Q: The target is an RNA binding protein from Staphylococcus saccharolyticus.

Target sequence: MLSGKQMRYLRSLAHKIDPTFHVGKGGMNGNMTKQINEILKNHELVKIHILQNNFDDKNDLAQELASATQSELVQVIGSMIVLYKEVENNKEITLP

Starting binder sequence: SLNQPIDMTDAQIDFVLKRIGEIQPDFKITDEIREQFHQAMRKMKTVRRAARAAYFFTAIKLAEQGLEMDPELNVEMFVKLVREALREVQ

Folding the sequences together gives this model.
């Protein structure tokens, strides 16, 4: 569980990263979820761009993804979802 | 309805996981997977959220085992399984 200070730090970092995954008009499916999970194994902070604005509540999707990937939901802003998961190797983020 | 508040018990969550294993018998449901599924499902407060979380979770775990997900395990099936658990299990 992340503290408020740690979460604010992660949100500041999230501003600087580009999306690494895009979800199209068909919405999120199992294959996309698998790919996001694989990205989280190697990158502690992952930004996901939701290209479609009406099939899913972005907040609900974000909570569901965070739970399914065992990651922390950092941010939902506009069409972007940011997830954080500690990696065992090649850590790049030191939490305050 | 799909948006009604829910608070699934451990027995109800186990029921859903057991049914997943019956539909997908090659899924190796370890103690770690069971615990992670419980953690994921406890956070979901509606039938819709629980069903979608279960769907995404199952897709991830099958992929980690190198398995193809049975087409029967779609979101609509997960809605049915969550509702069955709520109705039939205490």
């Amino acid at each position: 569980m992340l503290s408020g200070k740690q979460m604010r730090y992660l949100r500041s970092l999230a501003h600087k990263i580009d999306p690494t995954f895009h979800v199209g008009k068909g919405g999120m499916n199992g294959n996309m979820t698998k790919q996001i999970n694989e990205i989280l194994k190697n990158h502690e902070l992952v930004k996901i761009h939701i290209l479609q604005n009406n099939f899913d509540d972005k907040n609900d999707l974000a909570q569901e993804l965070a739970s399914a990937t065992q990651s922390e939901l950092v941010q939902v802003i506009g069409s972007m979802i940011v997830l954080y998961k500690e990696v065992e190797n090649n850590k790049e983020i030191t939490l305050p | 309805s799909l948006n009604q508040p829910i608070d699934m018990t451990d027995a109800q969550i186990d029921f859903v996981l057991k049914r997943i294993g019956e539909i997908q018998p090659d899924f190796k449901i370890t103690d770690e997977i069971r615990e992670q599924f419980h953690q994921a499902m406890r956070k979901m407060k509606t039938v819709r959220r629980a069903a979608r979380a279960a769907y995404f979770f199952t897709a991830i775990k099958l992929a980690e085992q190198g398995l193809e997900m049975d087409p029967e395990l779609n979101v609509e099936m997960f809605v049915k399984l969550v509702r069955e658990a709520l109705r039939e299990v205490q």

The structures and binding outcomes here are all computed predictions, with no measurements behind them.

Do the binder mutations R52K, Y55W and A63N leave binding intact?

A: No, they are predicted to impair it, and the variant has no reliable placement on the target. In the starting design, helix 3 residue R52 forms salt bridges with target D56 and E64, Y55 grazes target G30, and A63 rests on target K34. Lysine keeps the charge but may bridge the acids less well, though any of these mutations could be responsible. The start remains the incumbent.

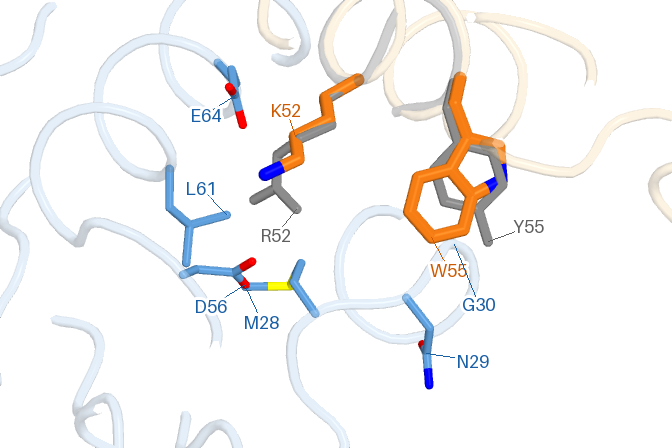
R52K and Y55W are overlaid on the earlier pose near target G30, D56 and E64, with old side chains gray, new ones orange and target residues blue. In every panel, a dashed line is a polar contact in that particular model; a bond that most other predictions lack is treated as absent in the text.

Q: Can I order A40L, R52M and F57L without worrying about losing binding?

A: No, predicted binding drops, with no dependable pose. Binder A40, in helix 2, sits against target S67, and binder F57 against target A68. Methionine cannot form R52's salt bridges, a plausible cost, but the two leucines also reshape the packing.

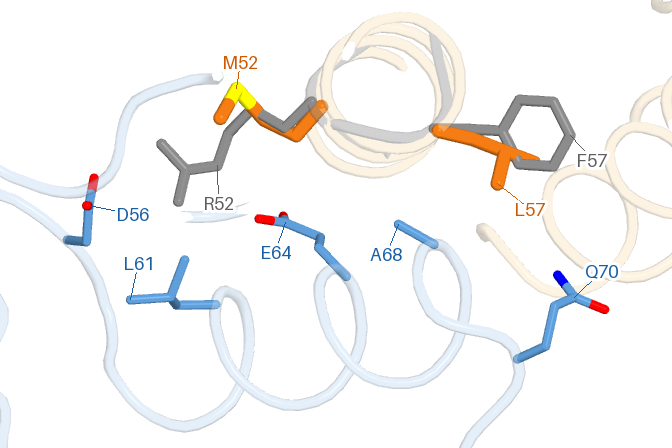
R52M and F57L are overlaid on the earlier pose near target D56, E64 and A68.

Q: Would I60T help or hurt the interaction with the target?

A: Hurt, in the prediction, and the docking becomes uncertain. Binder I60, in helix 3, nestles among target T33, N37, A68 and T69. Threonine is smaller and more polar, so it probably fills that space poorly. This lone mutation points to a need for hydrophobic bulk here.

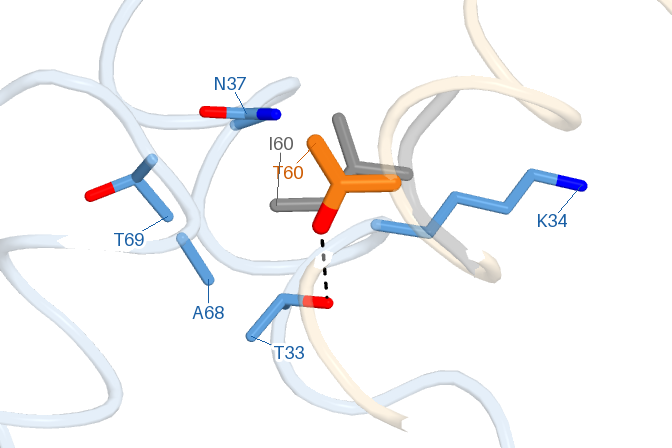
I60T is shown with target T33, N37, A68 and T69.

Q: Are R49Y, F56I and E64D likely to make the binder stickier?

A: No, it is predicted to be less sticky, with no clear binding mode. All three sit in helix 3. Binder R49 pairs with target D60 and hydrogen-bonds to Q63, while binder F56 lies across target M28, T33, L61 and E64. The binder's own E64 reaches target N37 and K41, which a shorter aspartate might miss. The effects cannot be separated.

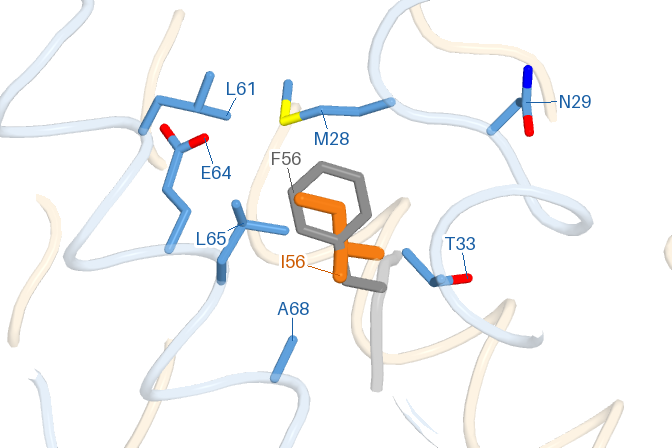
F56I is shown with target M28, T33, L61 and E64.

Q: Would a variant with Q36R, R52K and F56I be preferred over the incumbent for engaging the target?

A: No, the incumbent is predicted to bind better, and the variant cannot be placed with certainty. Binder Q36, in helix 2, leans on target Q70, and arginine adds length and charge there. Alongside it, R52K alters the salt-bridging group and F56I removes a broad ring, so there are several suspects.

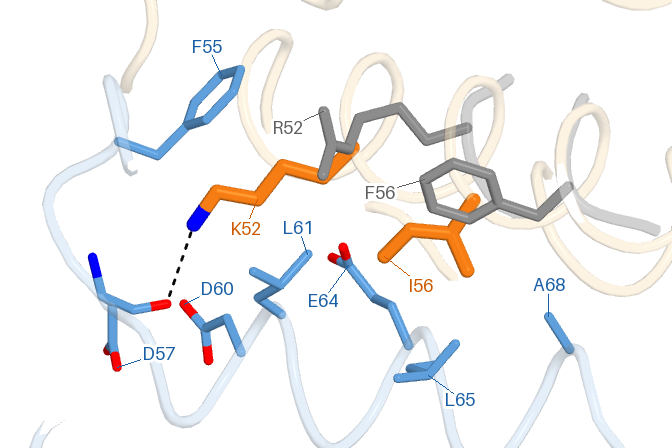
F56I and R52K are shown with target D57, D60, L61 and E64.

Q: Determine whether binding rises after Q36Y, R48H and F56I.

A: No, computed binding falls, again without a settled pose. Binder R48, in helix 3, only brushes target E64, and tyrosine at 36 puts a ring where glutamine meets target Q70. F56I recurs in these weaker variants, suggesting that branched isoleucine cannot cover the same surface as phenylalanine, though it is never tested alone.

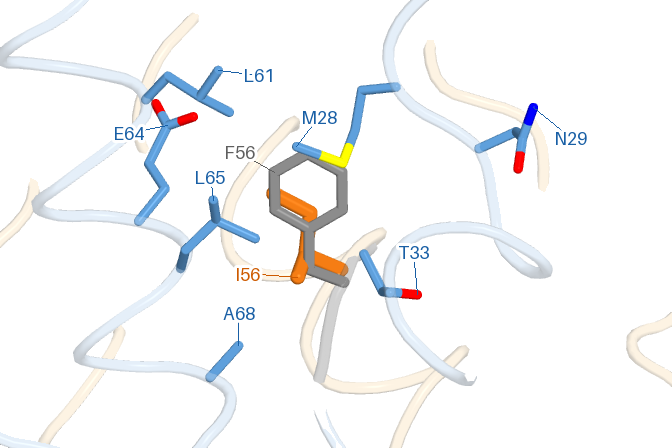
F56I is shown with target M28, T33, L61 and E64.

Q: Does A53G leave binding intact?

A: No, it is predicted to impair binding and leaves the pose in doubt. Binder A53 makes only glancing contact with target E64 and A68, which hardly explains the result. Glycine may loosen helix 3, which carries most of the interface.

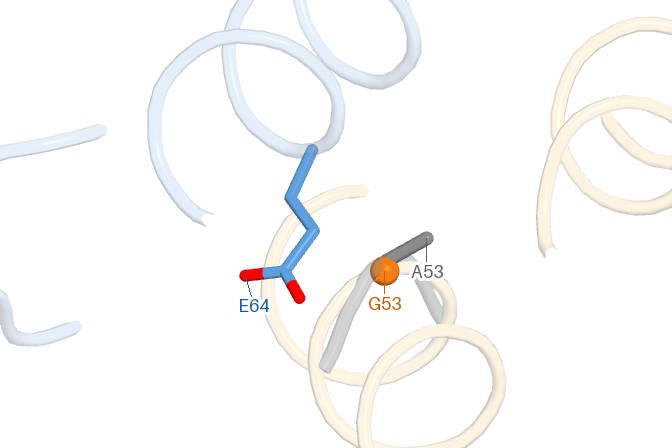
A53G is shown beside target E64.

Q: Can I order Y55H without worrying about losing binding?

A: No, binding is expected to drop, and no convincing complex emerges. Binder Y55 just skims target G30, so the contacts give little explanation. Perhaps the smaller, more polar histidine ring covers that part of the target less well.

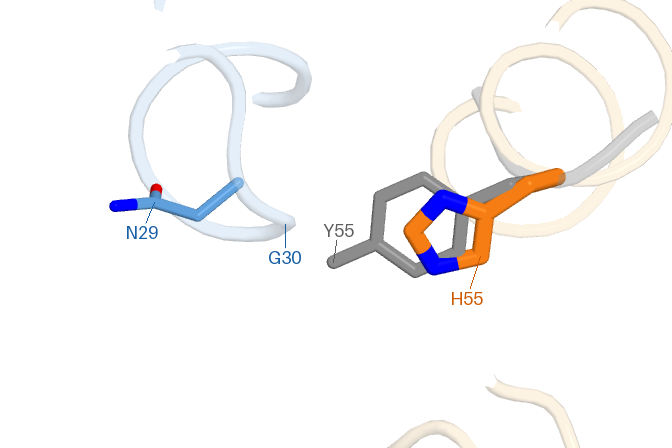
Y55H is shown beside target N29 and G30.

Q: Would Q36T, F56W and I60N help or hurt the interaction?

A: Hurt, by prediction, with no trustworthy arrangement. Threonine shortens the side chain facing target Q70, and tryptophan may crowd the patch around target M28 and L61. Asparagine puts a polar group in I60's niche, echoing I60T, although this round cannot assign blame.

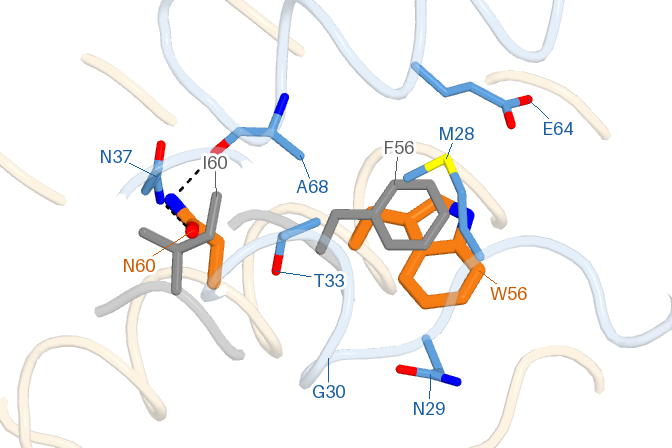
F56W and I60N are shown with target M28, T33, N37 and A68.

Q: Is K43L likely to make the binder stickier?

A: No, predicted binding is about unchanged. Lysine and leucine alike only graze target S67 from helix 2. Elsewhere, binder R49 loses its hydrogen bond to target Q63, and binder E64 its salt bridge to target K41, which suggests neither link is essential. The starting design is still the incumbent.

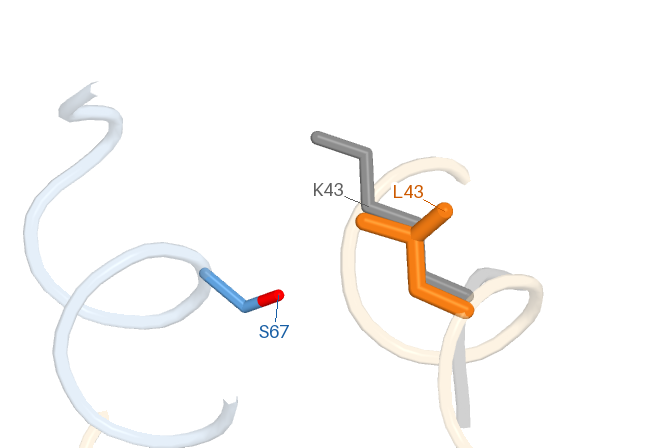
K43L is shown beside target S67.

Q: Would a variant with Y55V, F57L and A59L be preferred over the incumbent?

A: No, the incumbent binds better in the prediction, and the variant's position is unresolved. Binder A59 sits against target G30, where leucine may be too large for a close approach. The other mutations strip rings from beside target G30 and A68, and either could also contribute.

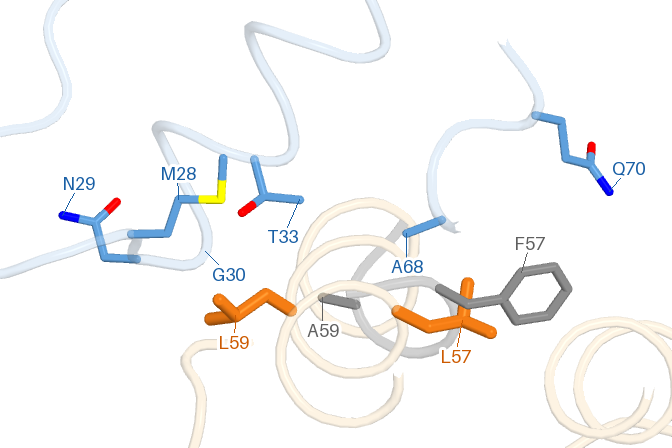
A59L and F57L are shown with target G30, T33 and A68.

Q: Determine whether binding rises after R49Q.

A: Yes, predicted binding rises by a large margin. Arginine's salt bridge to target D60 goes, but glutamine hydrogen-bonds to that residue's backbone, keeps the bond to target Q63, and packs against target D60 and E64. Binder K61 also gains a hydrogen bond to target Q70. The shorter, neutral side chain may let helix 3 seat more snugly, even beside acidic residues. This variant becomes the incumbent.

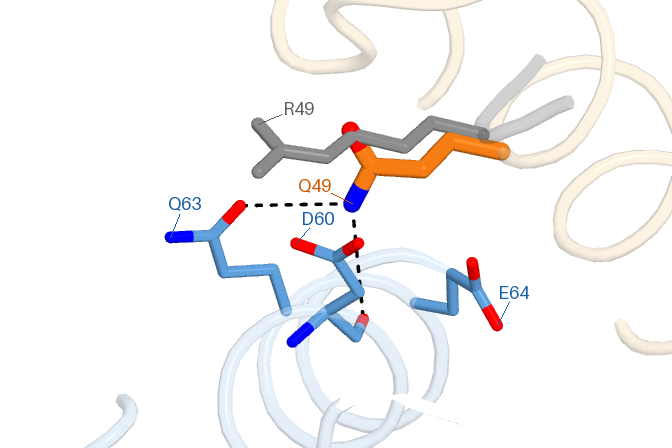
R49Q is shown with target D60, Q63 and E64.

Q: Does K45R leave binding intact?

A: Yes, the prediction is essentially untouched. Binder K45, in the loop before helix 3, brushes target Q63, while arginine makes no lasting contact. The position appears peripheral, and the mutation is not kept.

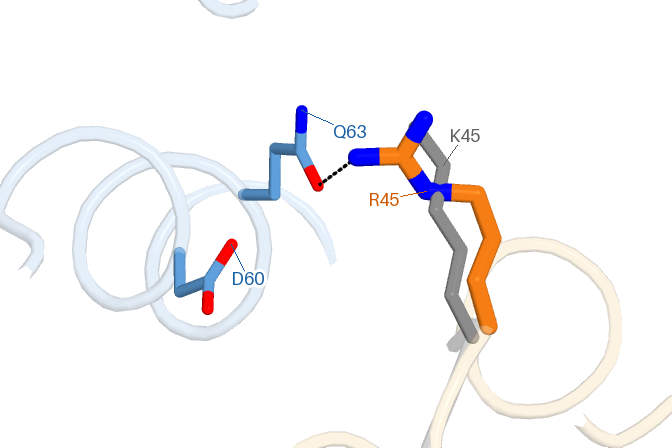
K45R is shown near target D60 and Q63.

Q: Can I order Y55Q without worrying about losing binding?

A: No, modelled binding drops. In this incumbent, Y55 rests on target G30, whereas glutamine finds no stable contact. Binder R48 gains a salt bridge to target D60 and binder A59 settles against G30, but these apparently do not compensate. Together with Y55H, this suggests that tyrosine's broad ring suits the exposed backbone at a glycine.

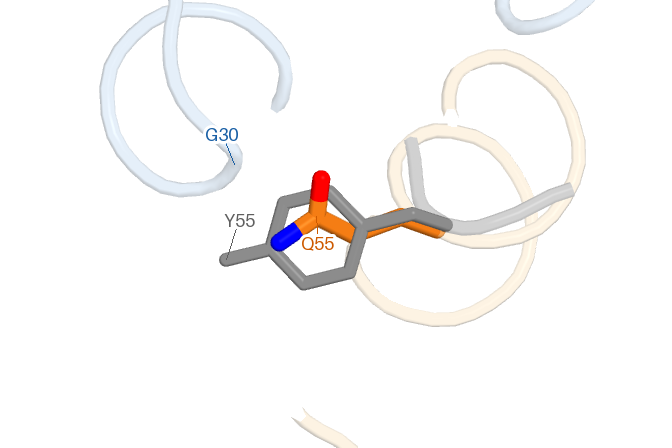
Y55Q is shown beside target G30.

Q: Would A40M, A63G and M69E help or hurt the interaction?

A: Help, according to the prediction. Methionine at 40 extends alanine's contact with target S67 to A68. Glycine at 63 gives up the packing on target K34, and binder loop position 69 has no persistent contact before or after. Meanwhile, binder Y55 gains a hydrogen bond to the target G30 backbone, and binder R52 switches from target D56 to D57. No single mutation can take the credit, and all three join Q49 in the new incumbent.

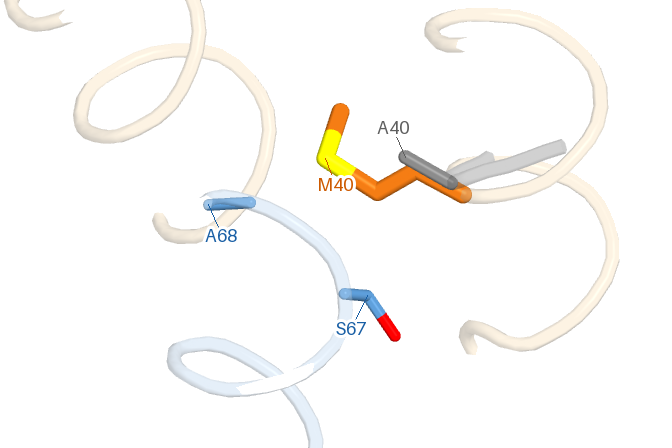
A40M is shown with target S67 and A68.

Q: Are R52N, Y55Q and E64Q likely to make the binder stickier?

A: No, it is predicted to be far less sticky, with no credible pose. Asparagine cannot supply R52's salt bridges to target D57 and E64. Y55Q, already unfavorable alone, removes the ring and hydroxyl beside target G30. Glutamine at binder 64 could in principle still hydrogen-bond to target N37, so its share is unclear.

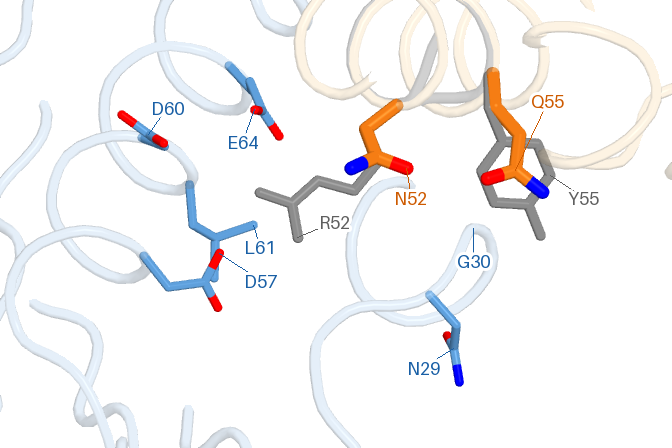
R52N and Y55Q are overlaid on the earlier pose near target G30, D57 and E64.

Q: Would the M40A variant be preferred over the incumbent?

A: No, neither is predicted to bind better. Restoring alanine keeps the contact with target S67 and loses the one with A68. Methionine's reach therefore seems dispensable, and the earlier gain may owe more to A63G, M69E or both, though their contacts do not show how. The incumbent keeps M40.

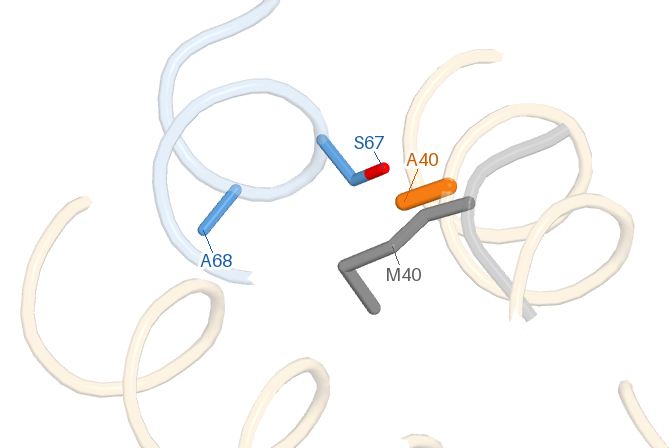
M40A is shown with target S67 and A68.

Q: Determine whether binding rises after M40Y, M44N and F56M.

A: No, predicted binding falls sharply, and the complex loses its definite pose. Tyrosine adds bulk against target S67 and A68, and polar asparagine replaces the loop methionine lying on target E64. Flexible methionine replaces the F56 ring spanning target M28, N29, T33, L61 and E64. That loss is a plausible cause, but it is not isolated.

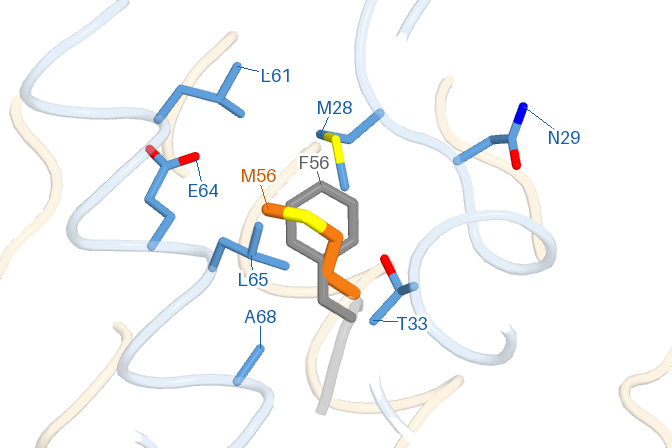
F56M is shown with target M28, N29, T33, L61 and E64.

Q: Which design is best overall?

A: The incumbent carrying A40M, R49Q, A63G and M69E. It is predicted to bind far better than the start, with a confidently modelled interface.

Final sequence: SLNQPIDMTDAQIDFVLKRIGEIQPDFKITDEIREQFHQMMRKMKTVRQAARAAYFFTAIKLGEQGLEEDPELNVEMFVKLVREALREVQ

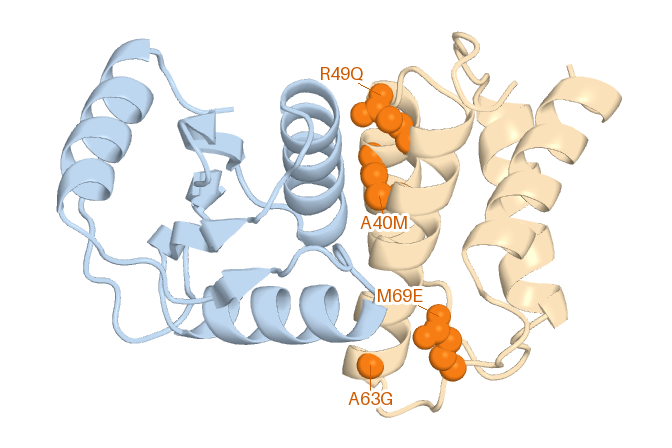
The final complex shows the target in pale blue and the binder in pale orange, with side chains that differ from the start as orange spheres.

Q: What does this target want from a binder?

A: The predictions favor a binder whose helix 3 lays hydrophobic side chains along the target, with polar contacts on either side. Single mutations give the firmest guidance. They favor isoleucine at binder 60 among target T33, N37, A68 and T69, tyrosine at 55 over target G30, and alanine over glycine at 53. At 49, glutamine is strongly preferred to arginine against target D60 and E64.

Combined mutations suggest, less firmly, keeping F56 on the patch around target M28 and L61, F57 on target A68, and a small A59 at target G30. They also support R52 for the target's acidic D57 and E64. At the edges, binder E64 and K61 hydrogen-bond to target N37 and Q70, and binder Q36 and M44 add packing. Positions 40, 43 and 45 tolerate the single swaps tried.

The predictions argue against a small polar residue at 60, against trading away the rings at 55 to 57, and against assuming that a salt bridge always beats a well-fitting neutral side chain.